# Side-chain edits to a minibinder against a Paenibacillus DUF4912 protein

The surface covered by the binder combines strands and loops of a DUF4912 domain-containing protein from Paenibacillus, with hydrophobic side chains lying among charged ones. The 88-residue starting minibinder meets it with its first helix, its third strand and the loop leading into that strand. All structures and outcomes here are computed, and none comes from an experiment.

Target sequence: MHAAISGQLVIADRVTDNYEARAHCIQNVRNVVHIRTFPSVTLFYLWAKVLFYGTDHGVVWIKVYDADHQTVWEKKCEGLVNKRVSPAPAGLDMAFQPRFVVHEEGLFHFVMTDADGETLAHYPLYIASLDPS

Starting binder sequence: MFQVIDVSELMAELLILVADLIEEAEKNDPRALAEEYKKKGLTFDYLSLKKALEEGGSFYVYYGDFKYEIAIDPENRTASAVRKGKRQ

Co-folded model of the target and the binder:
């Protein structure tokens, strides 16, 4: 089944707005983050792109799962509407600072779904210990 | 309930609140945030927070009966907390 909405996710150190260019700057895309001391809270950014096909509005969920598949953070994004001007592809870009506490190293999963739970995007991030004991 | 579990949950609550503080302090003068966070049970040393945001490192907060040292890791974009003692 083709979704009426598609998505992309990126984890980065920072996401900033360039209002003059009507664009996001994504600084230092990460596949791994190192933590010296546990527990720690995350301060990095999650960038999300949503594209609309045959619809002009939508709802998505963004969830973060730990290695044991427990949800550690979630955001329901309601009332999403196209923010682009033709002929740019319909959709919007969003930035979040997902806030969750990391108690030990492991693989975390950032997942975007539609309202029906269909996966639109998945970004794995390994959070590693600098001082493994 | 284990004491470790109680400490872990309290520390998690503190760390989430601290992350919100750090985000808002990056956008606003930390002094303007003092009353808002005091209502949430968190007081902080705004000078050390401002320095930690600019240079990395630590600042102090008071939450409940205890003082905590919050360390910001700017390279890995995380923060951690260590309980330093009772509030004085």
């Amino acid at each position: 089944m083709h979704a009426a909405i598609s998505g992309q996710l990126v984890i980065a150190d920072r996401v900033t707005d360039n209002y003059e260019a009507r664009a996001h700057c994504i600084q230092n895309v990460r596949n791994v983050v190192h933590i010296r001391t546990f527990p720690s809270v995350t301060l990095f950014y999650l960038w999300a792109k949503v594209l609309f096909y045959g619809t002009d509005h939508g709802v998505v969920w963004i969830k973060v799962y730990d290695a044991d598949h427990q949800t550690v953070w979630e955001k329901k994004c309601e009332g999403l509407v196209n923010k682009r001007v033709s002929p740019a592809p319909a959709g919007l870009d969003m930035a979040f600072q997902p806030r969750f506490v990391v108690h030990e190293e492991g693989l975390f999963h950032f997942v975007m779904t539609d309202a029906d739970g269909e996966t639109l995007a998945h970004y794995p991030l390994y959070i590693a210990s600098l001082d493994p004991s | 309930m284990f004491q470790v579990i109680d400490v872990s949950e309290l520390m998690a609550e503190l760390l989430i609140l601290v992350a919100d503080l750090i985000e808002e302090a990056e956008k606003n003068d930390p002094r303007a945030l003092a009353e808002e966070y005091k209502k949430k049970g968190l007081t902080f040393d705004y000078l050390s927070l401002k320095k930690a945001l600019e240079e990395g490192g630590s600042f102090y907060v008071y939450y409940g009966d205890f003082k905590y040292e919050i360390a910001i890791d700017p390279e890995n974009r995380t923060a951690s907390a260590v309980r330093k003692g009772k509030r004085q």

Edits always refer to the binder. Each mutant is built on, and compared with, the baseline, meaning the best design up to that point.

## The helix face and the loop beside it

With p.Ala19Glu + p.Arg77Gln, predicted binding is much weaker. In the baseline, the helix residue Ala19 sits against target Val41 and Arg99, while Arg77 in the loop contacts target Asp13, Leu43 and Phe44. The mutant has no reliable docked position. A carboxylate may fit poorly beside the valine, but the effects of the two edits cannot be separated.

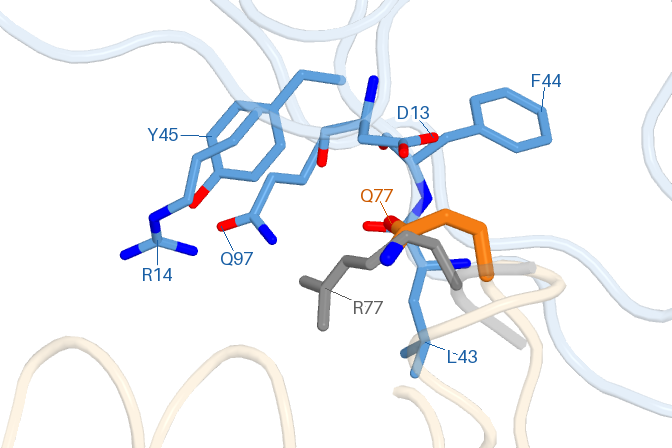
Close-up of p.Arg77Gln near target Asp13, Arg14, Leu43 and Phe44, with the old side chain gray, the new one orange and target residues blue. The close-ups each come from a single predicted structure, whose polar contacts are dashed; some don't hold up in repeat predictions, and the text doesn't count them.

The p.Ile16Arg + p.Glu26Gln mutant is predicted to diminish binding. Ile16 lies against target Arg99 and Val101, whereas arginine keeps only the valine contact. Neutral Gln26 gives up the salt bridge to target Arg14, and binder Arg77 loses its hydrogen bond to the target Leu43 backbone. Both edits make the helix more positive where it faces arginines, a plausible cause of the loss.

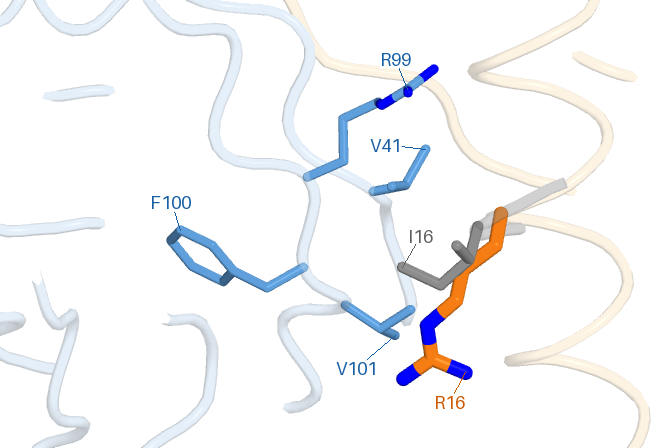
Close-up of p.Ile16Arg with target Val41, Arg99, Phe100 and Val101.

Combining p.Ser8Gln + p.Ala19Trp + p.Asn76Tyr gives a large predicted loss. Ser8 has no consistent target contact, but Asn76 rests on target His34 and hydrogen-bonds to its backbone. No dependable complex emerges. Tryptophan may overfill the space that Ala19 occupies by target Val41 and Arg99, and tyrosine may disrupt the loop's hydrogen bond.

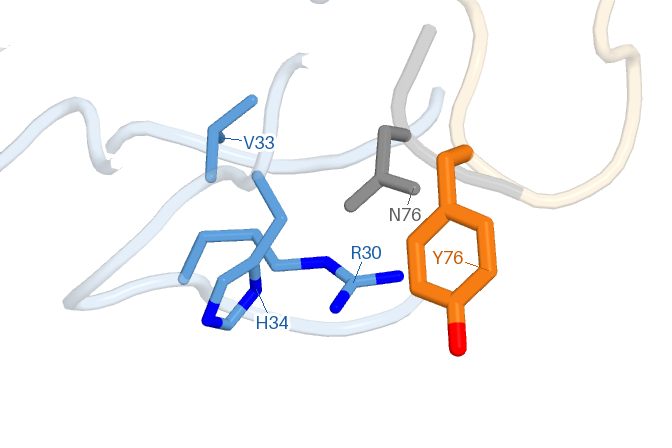
Close-up of p.Asn76Tyr near target Arg30, Val33 and His34, with the mutant superimposed on the baseline pose.

The set p.Ala12Phe + p.Glu23Pro + p.Thr78Gln is predicted to destabilize the complex severely. In the baseline, Ala12 grazes target Val101, Glu23 contacts target Gln97 and forms a salt bridge with Arg99, and Thr78 leans on target Ile35. The mutant's placement is uncertain. Proline is a natural suspect, since it removes the charge and tends to break helices, though it is not tested alone.

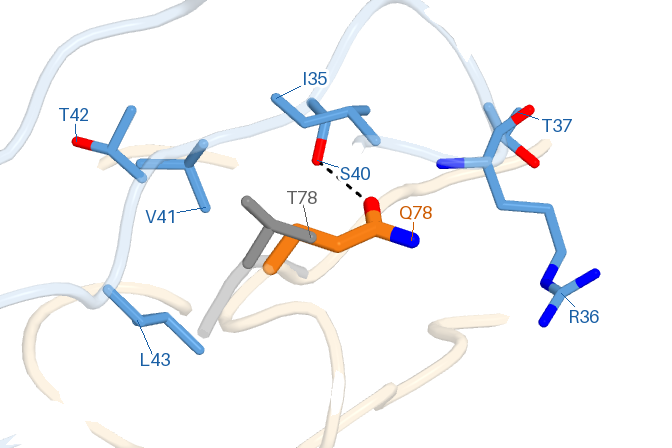
Close-up of p.Thr78Gln with target Ile35, Thr37, Ser40, Val41 and Thr42.

For p.Leu15Val + p.Ile16Lys, predicted binding is far weaker. Leu15 spans target Pro39, Ser40, Val41 and Val101, and Ile16 extends this hydrophobic patch toward target Arg99. The mutant does not dock convincingly. Valine probably lacks leucine's reach, while lysine brings a positive charge close to the arginine.

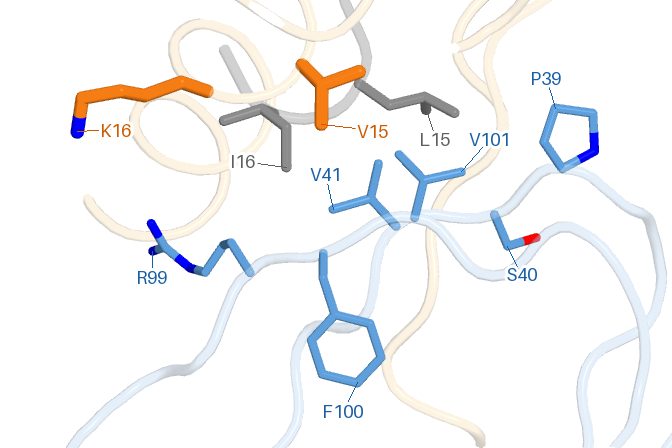
Close-up of p.Leu15Val + p.Ile16Lys with target Pro39, Ser40, Val41, Arg99 and Val101.

## The strand pairing and the helix above it

The combination p.Leu17Ala + p.Phe59Leu + p.Ala79Phe is computed to be highly unfavorable. Neither Leu17 nor Phe59, on the first strand, steadily touches the target, whereas Ala79 pairs backbone to backbone with target Val41. No trustworthy pose remains. A phenyl ring could obstruct the pairing, or the two smaller side chains could loosen the binder's own fold.

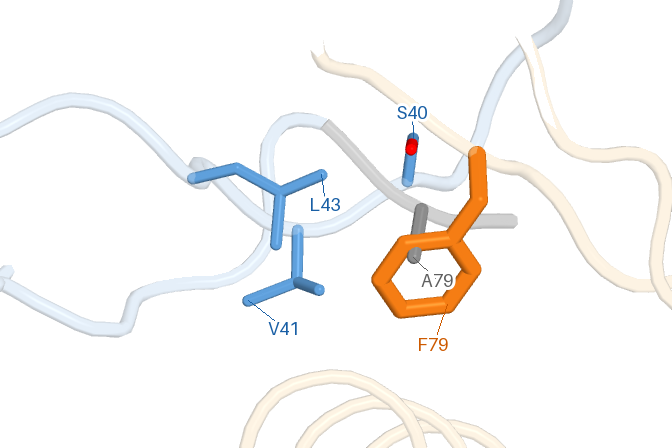
Close-up of p.Ala79Phe with target Ser40, Val41 and Leu43.

A large predicted loss also follows p.Leu15Ala + p.Glu23Asp + p.Ala79His. With no reliable complex to inspect, several explanations remain open. Alanine cannot cover Leu15's patch from target Pro39 to Val101, aspartate has less reach toward target Arg99, and histidine adds bulk at the pairing with target Val41.

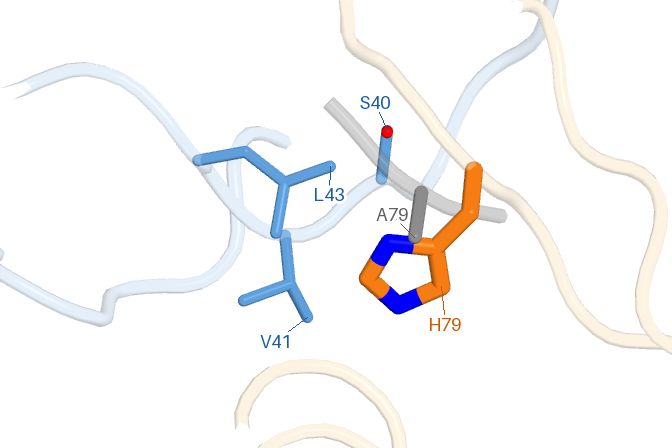
Close-up of p.Ala79His with target Ser40, Val41 and Leu43.

The p.Leu15Ala + p.Thr78Ile mutant is predicted to diminish binding sharply, and its docking is unresolved. Isoleucine seems a reasonable partner for target Ile35, which Thr78 touches. Truncating Leu15 is the likelier cause, because it removes most of a broadly contacting side chain, but isoleucine cannot be cleared.

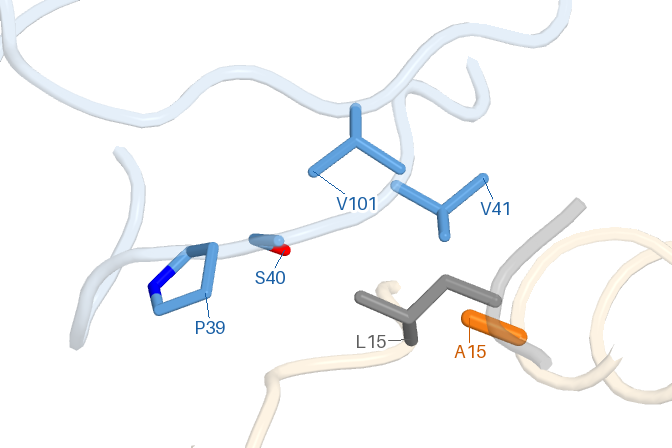
Close-up of p.Leu15Ala with target Pro39, Ser40, Val41 and Val101.

Introducing p.Ala19Arg + p.Ala79Leu is predicted to destabilize the complex greatly. Both baseline alanines meet target Val41, one from the helix and one through the strand backbone. The mutant has no well-defined pose. Larger residues may hold the binder away from this valine, and Arg19 could also repel target Arg99.

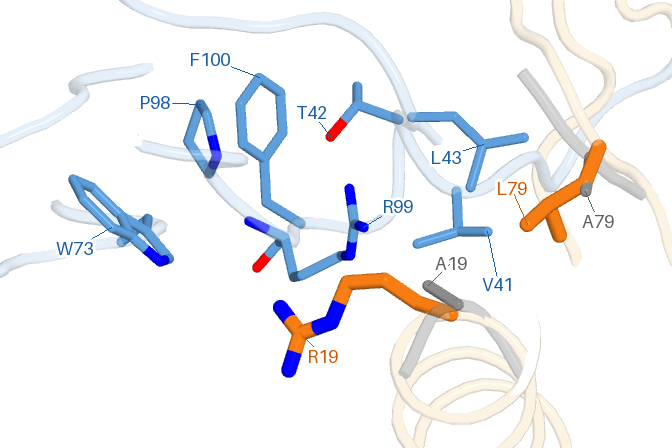
Close-up of p.Ala19Arg + p.Ala79Leu near target Val41, Leu43 and Arg99, with the mutant superimposed on the baseline pose.

## Along the third strand

With p.Glu75Asp + p.Ser80Gly, predicted binding is stronger, and this mutant becomes the baseline. Asp75 preserves the backbone hydrogen bond to target Arg30. Ser80 rests on target Thr37, whereas Gly80 makes a backbone hydrogen bond to target Ser40. Binder Ala81 now pairs with the backbone of target Pro39, and binder Met11 settles against the same proline. Removing the serine side chain may let the strand lie closer, although the aspartate could contribute too.

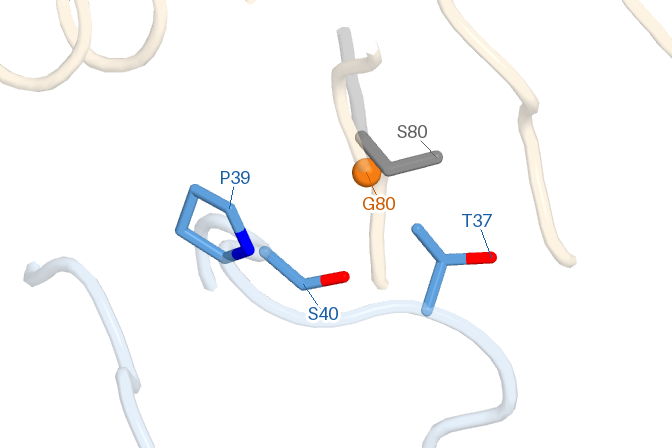
Close-up of p.Ser80Gly with target Thr37, Pro39 and Ser40.

Against this baseline, p.Thr78Gln + p.Ala79Lys is computed to be strongly unfavorable. The original residues contact target Ile35 and pair with target Val41, respectively, and the mutant cannot be placed with confidence. Long polar side chains may be costly to bury here. Lysine also continues the pattern of large losses in mutants that enlarge position 79.

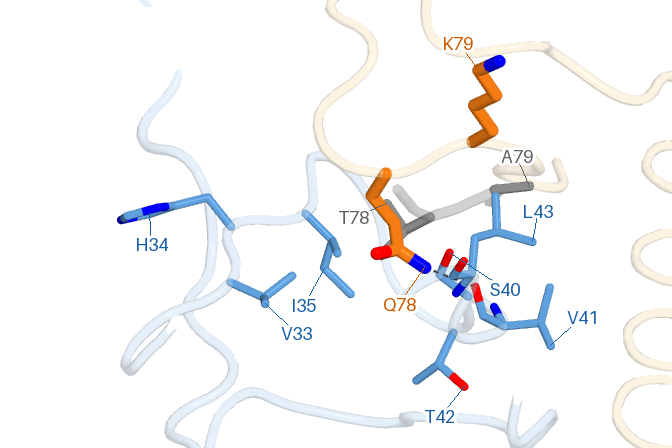
Close-up of p.Thr78Gln + p.Ala79Lys with target Ile35, Ser40, Val41 and Leu43.

The pair p.Glu26Tyr + p.Thr78Asp brings a predicted loss. Tyr26 forfeits the salt bridge to target Arg14. Asp78 stays against target Ile35 and adds a hydrogen bond to target Ser40. In the loop, Arg77 gains a salt bridge to target Asp13 and a contact with Val33 but approaches the like-charged Arg30, while binder Asp75 and Asn76 release target Arg30 and His34. The new contacts apparently fail to offset those lost and the cost of a charge beside isoleucine.

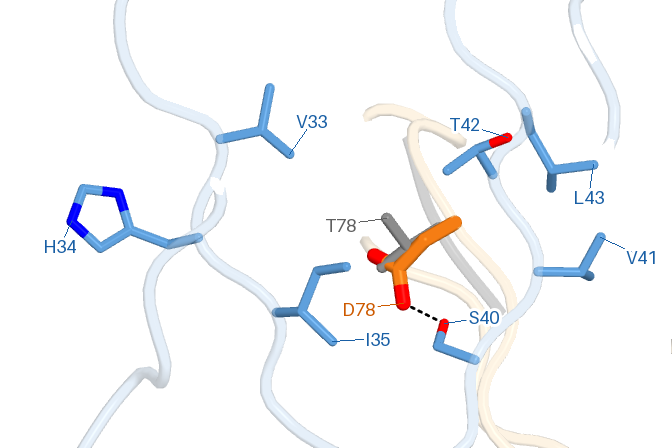
Close-up of p.Thr78Asp with target Val33, Ile35, Ser40 and Thr42.

## The loop and the target's Asp13 and Arg14

The p.Ile16Leu + p.Arg77Asn mutant is predicted to boost binding, and both edits are carried forward. Leu16 keeps isoleucine's contacts with target Arg99 and Val101. Asn77 retains the packing on target Asp13, Leu43 and Phe44 and the backbone pairing with the latter two. It trades arginine's hydrogen bond to the Leu43 backbone for one to Asp13, and puts no positive charge near target Arg14. Less repulsion and a well-placed short amide could explain the gain, though leucine's share is unknown.

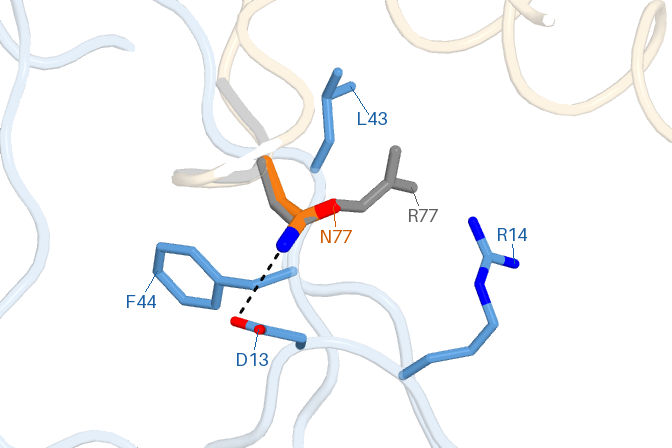
Close-up of p.Arg77Asn with target Asp13, Arg14, Leu43 and Phe44.

## Around the target's Pro39 and Val41

Predicted binding is much weaker for p.Leu15Ile + p.Ala79Asn, which yields no credible docked arrangement. Isoleucine matches leucine in size but branches nearer the backbone, so it may fit the surface from target Pro39 to Val101 less well. Asparagine adds size and polarity at the pairing with target Val41. Either could be responsible.

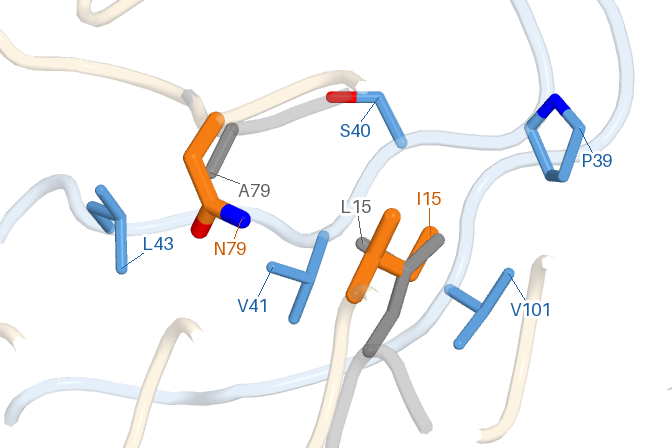
Close-up of p.Leu15Ile + p.Ala79Asn with target Pro39, Ser40, Val41, Leu43 and Val101.

The edits p.Met11Tyr + p.Ala81Ser produce a large predicted loss. Tyr11 touches target Pro39 as methionine does, but Ser81 loses the backbone pairing with that proline and only brushes it and target Thr37. The backbone hydrogen bonds from binder Gly80 to target Ser40 and from binder Asp75 to target Arg30 also disappear. The strand seems to loosen, perhaps because the ring at position 11 crowds it or because serine packs poorly.

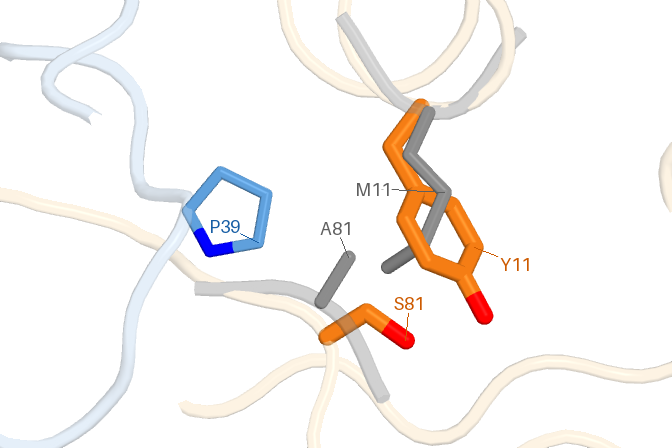
Close-up of p.Ala81Ser + p.Met11Tyr beside target Pro39.

## The loop and the two ends of the strand

The p.Asp73Gln + p.Asn77Val mutant is predicted to destabilize the complex substantially. Position 73 is marginal to the interface both before and after, but the binder as a whole shifts. Val77 abandons target Asp13 and Phe44, making backbone hydrogen bonds with target Ser40 and Val41 instead. Binder Asp75 leaves target Arg30 and nears the like-charged Asp13, while binder Leu15 and Leu16 lose target Val101 and Arg99, respectively. This suggests that a polar residue at 77 helps hold the strand in register.

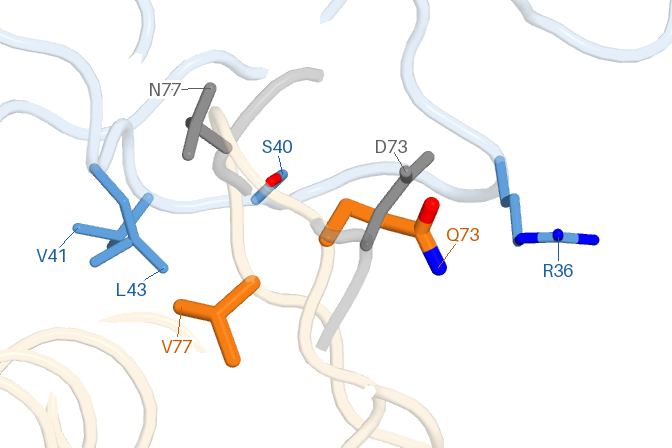
Close-up of p.Asn77Val + p.Asp73Gln near target Arg36, Ser40, Val41 and Leu43, with the baseline binder superimposed on the mutant's pose.

Together, p.Met11Val + p.Asp75Glu + p.Ala81Tyr give a predicted gain and form the new baseline. Val11 still touches target Pro39, and the restored Glu75 keeps the backbone hydrogen bond to target Arg30. Tyr81 preserves the pairing with target Pro39, packs against it and adds a backbone hydrogen bond to target Thr37, although binder Gly80 loses its bond to target Ser40. Aromatic rings often stack well on proline, and the smaller residue at 11 may leave room for one.

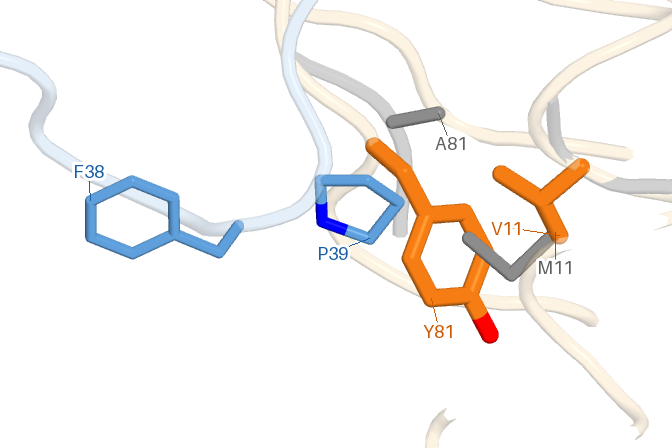
Close-up of p.Ala81Tyr + p.Met11Val with target Phe38 and Pro39.

The pair p.Asp73Leu + p.Thr78Met is predicted to stabilize the complex and is retained. Asp73, which forms a salt bridge with target Arg36 in this baseline, gives way to a leucine lying against target His34, Arg36 and Leu130. Where Thr78 contacts only target Ile35, Met78 also reaches Val33, Val41, Thr42, Phe44, Val102 and Ile127.

The neighboring binder residues adjust. Asn76 exchanges target His34 for a backbone hydrogen bond to Arg14, Asn77 gains target Val33, Ala79 gains target Leu43, and Glu75 releases target Arg30. Filling a largely hydrophobic pocket probably outweighs the lost polar contacts, although neither edit is tested alone.

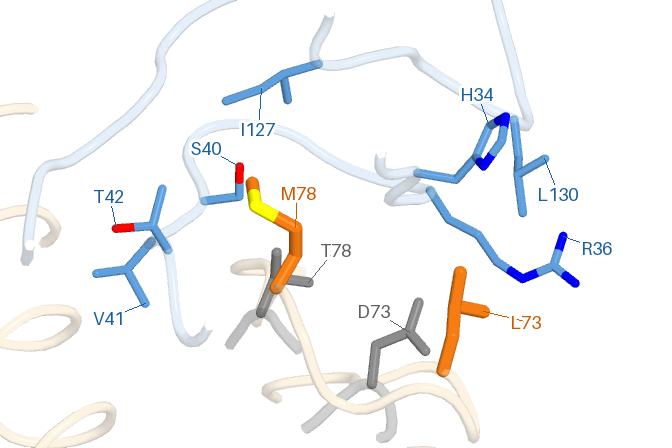
Close-up of p.Thr78Met + p.Asp73Leu with target His34, Arg36, Val41, Thr42, Ile127 and Leu130.

## The final complex

This last mutant is the best design overall. Its modelled interface is confident, and its predicted binding is far stronger than that of the starting binder. Relative to the start, it carries p.Met11Val + p.Ile16Leu + p.Asp73Leu + p.Arg77Asn + p.Thr78Met + p.Ser80Gly + p.Ala81Tyr.

Final binder sequence: MFQVIDVSELVAELLLLVADLIEEAEKNDPRALAEEYKKKGLTFDYLSLKKALEEGGSFYVYYGDFKYEIAILPENNMAGYVRKGKRQ

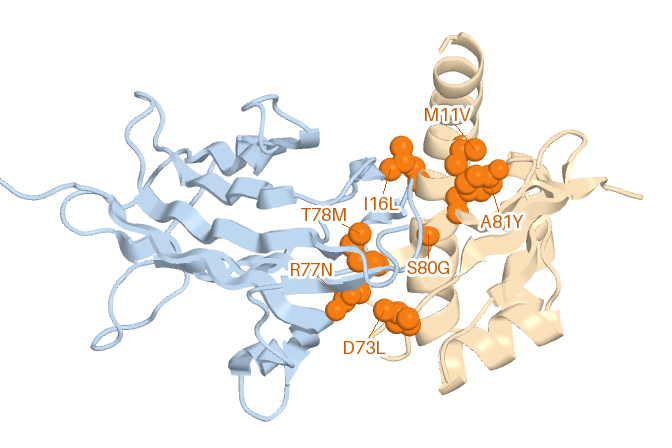
The whole final complex, with the target pale blue, the binder pale orange and side chains that differ from the start as orange spheres.

## What the target asks of a binder

The predictions favor a binder strand that pairs with the target backbone at Pro39, Val41, Leu43 and Phe44, with a helix packed alongside. Because every mutant combines edits, the preferences at single positions are inferences.

On the helix, they favor leucine at 15, an aliphatic residue at 16 and alanine at 19 over the target surface around Val41 and Val101. Glutamates at 23 and 26 complement target Arg99 and Arg14.

In the loop and strand, they favor leucine at 73 beside target Leu130, asparagine at 77 facing target Asp13, and a long, flexible, nonpolar methionine at 78 reaching toward target Val102 and Ile127. Alanine at 79 and glycine at 80 accompany close strand pairing, and tyrosine at 81, with valine at 11, suits target Pro39.

The changes to avoid are those that accompany predicted losses: enlarging Ala19 or Ala79, shortening or reshaping Leu15, removing the helix's salt bridges, adding positive charge near target Arg99, and placing glutamine or aspartate at 78.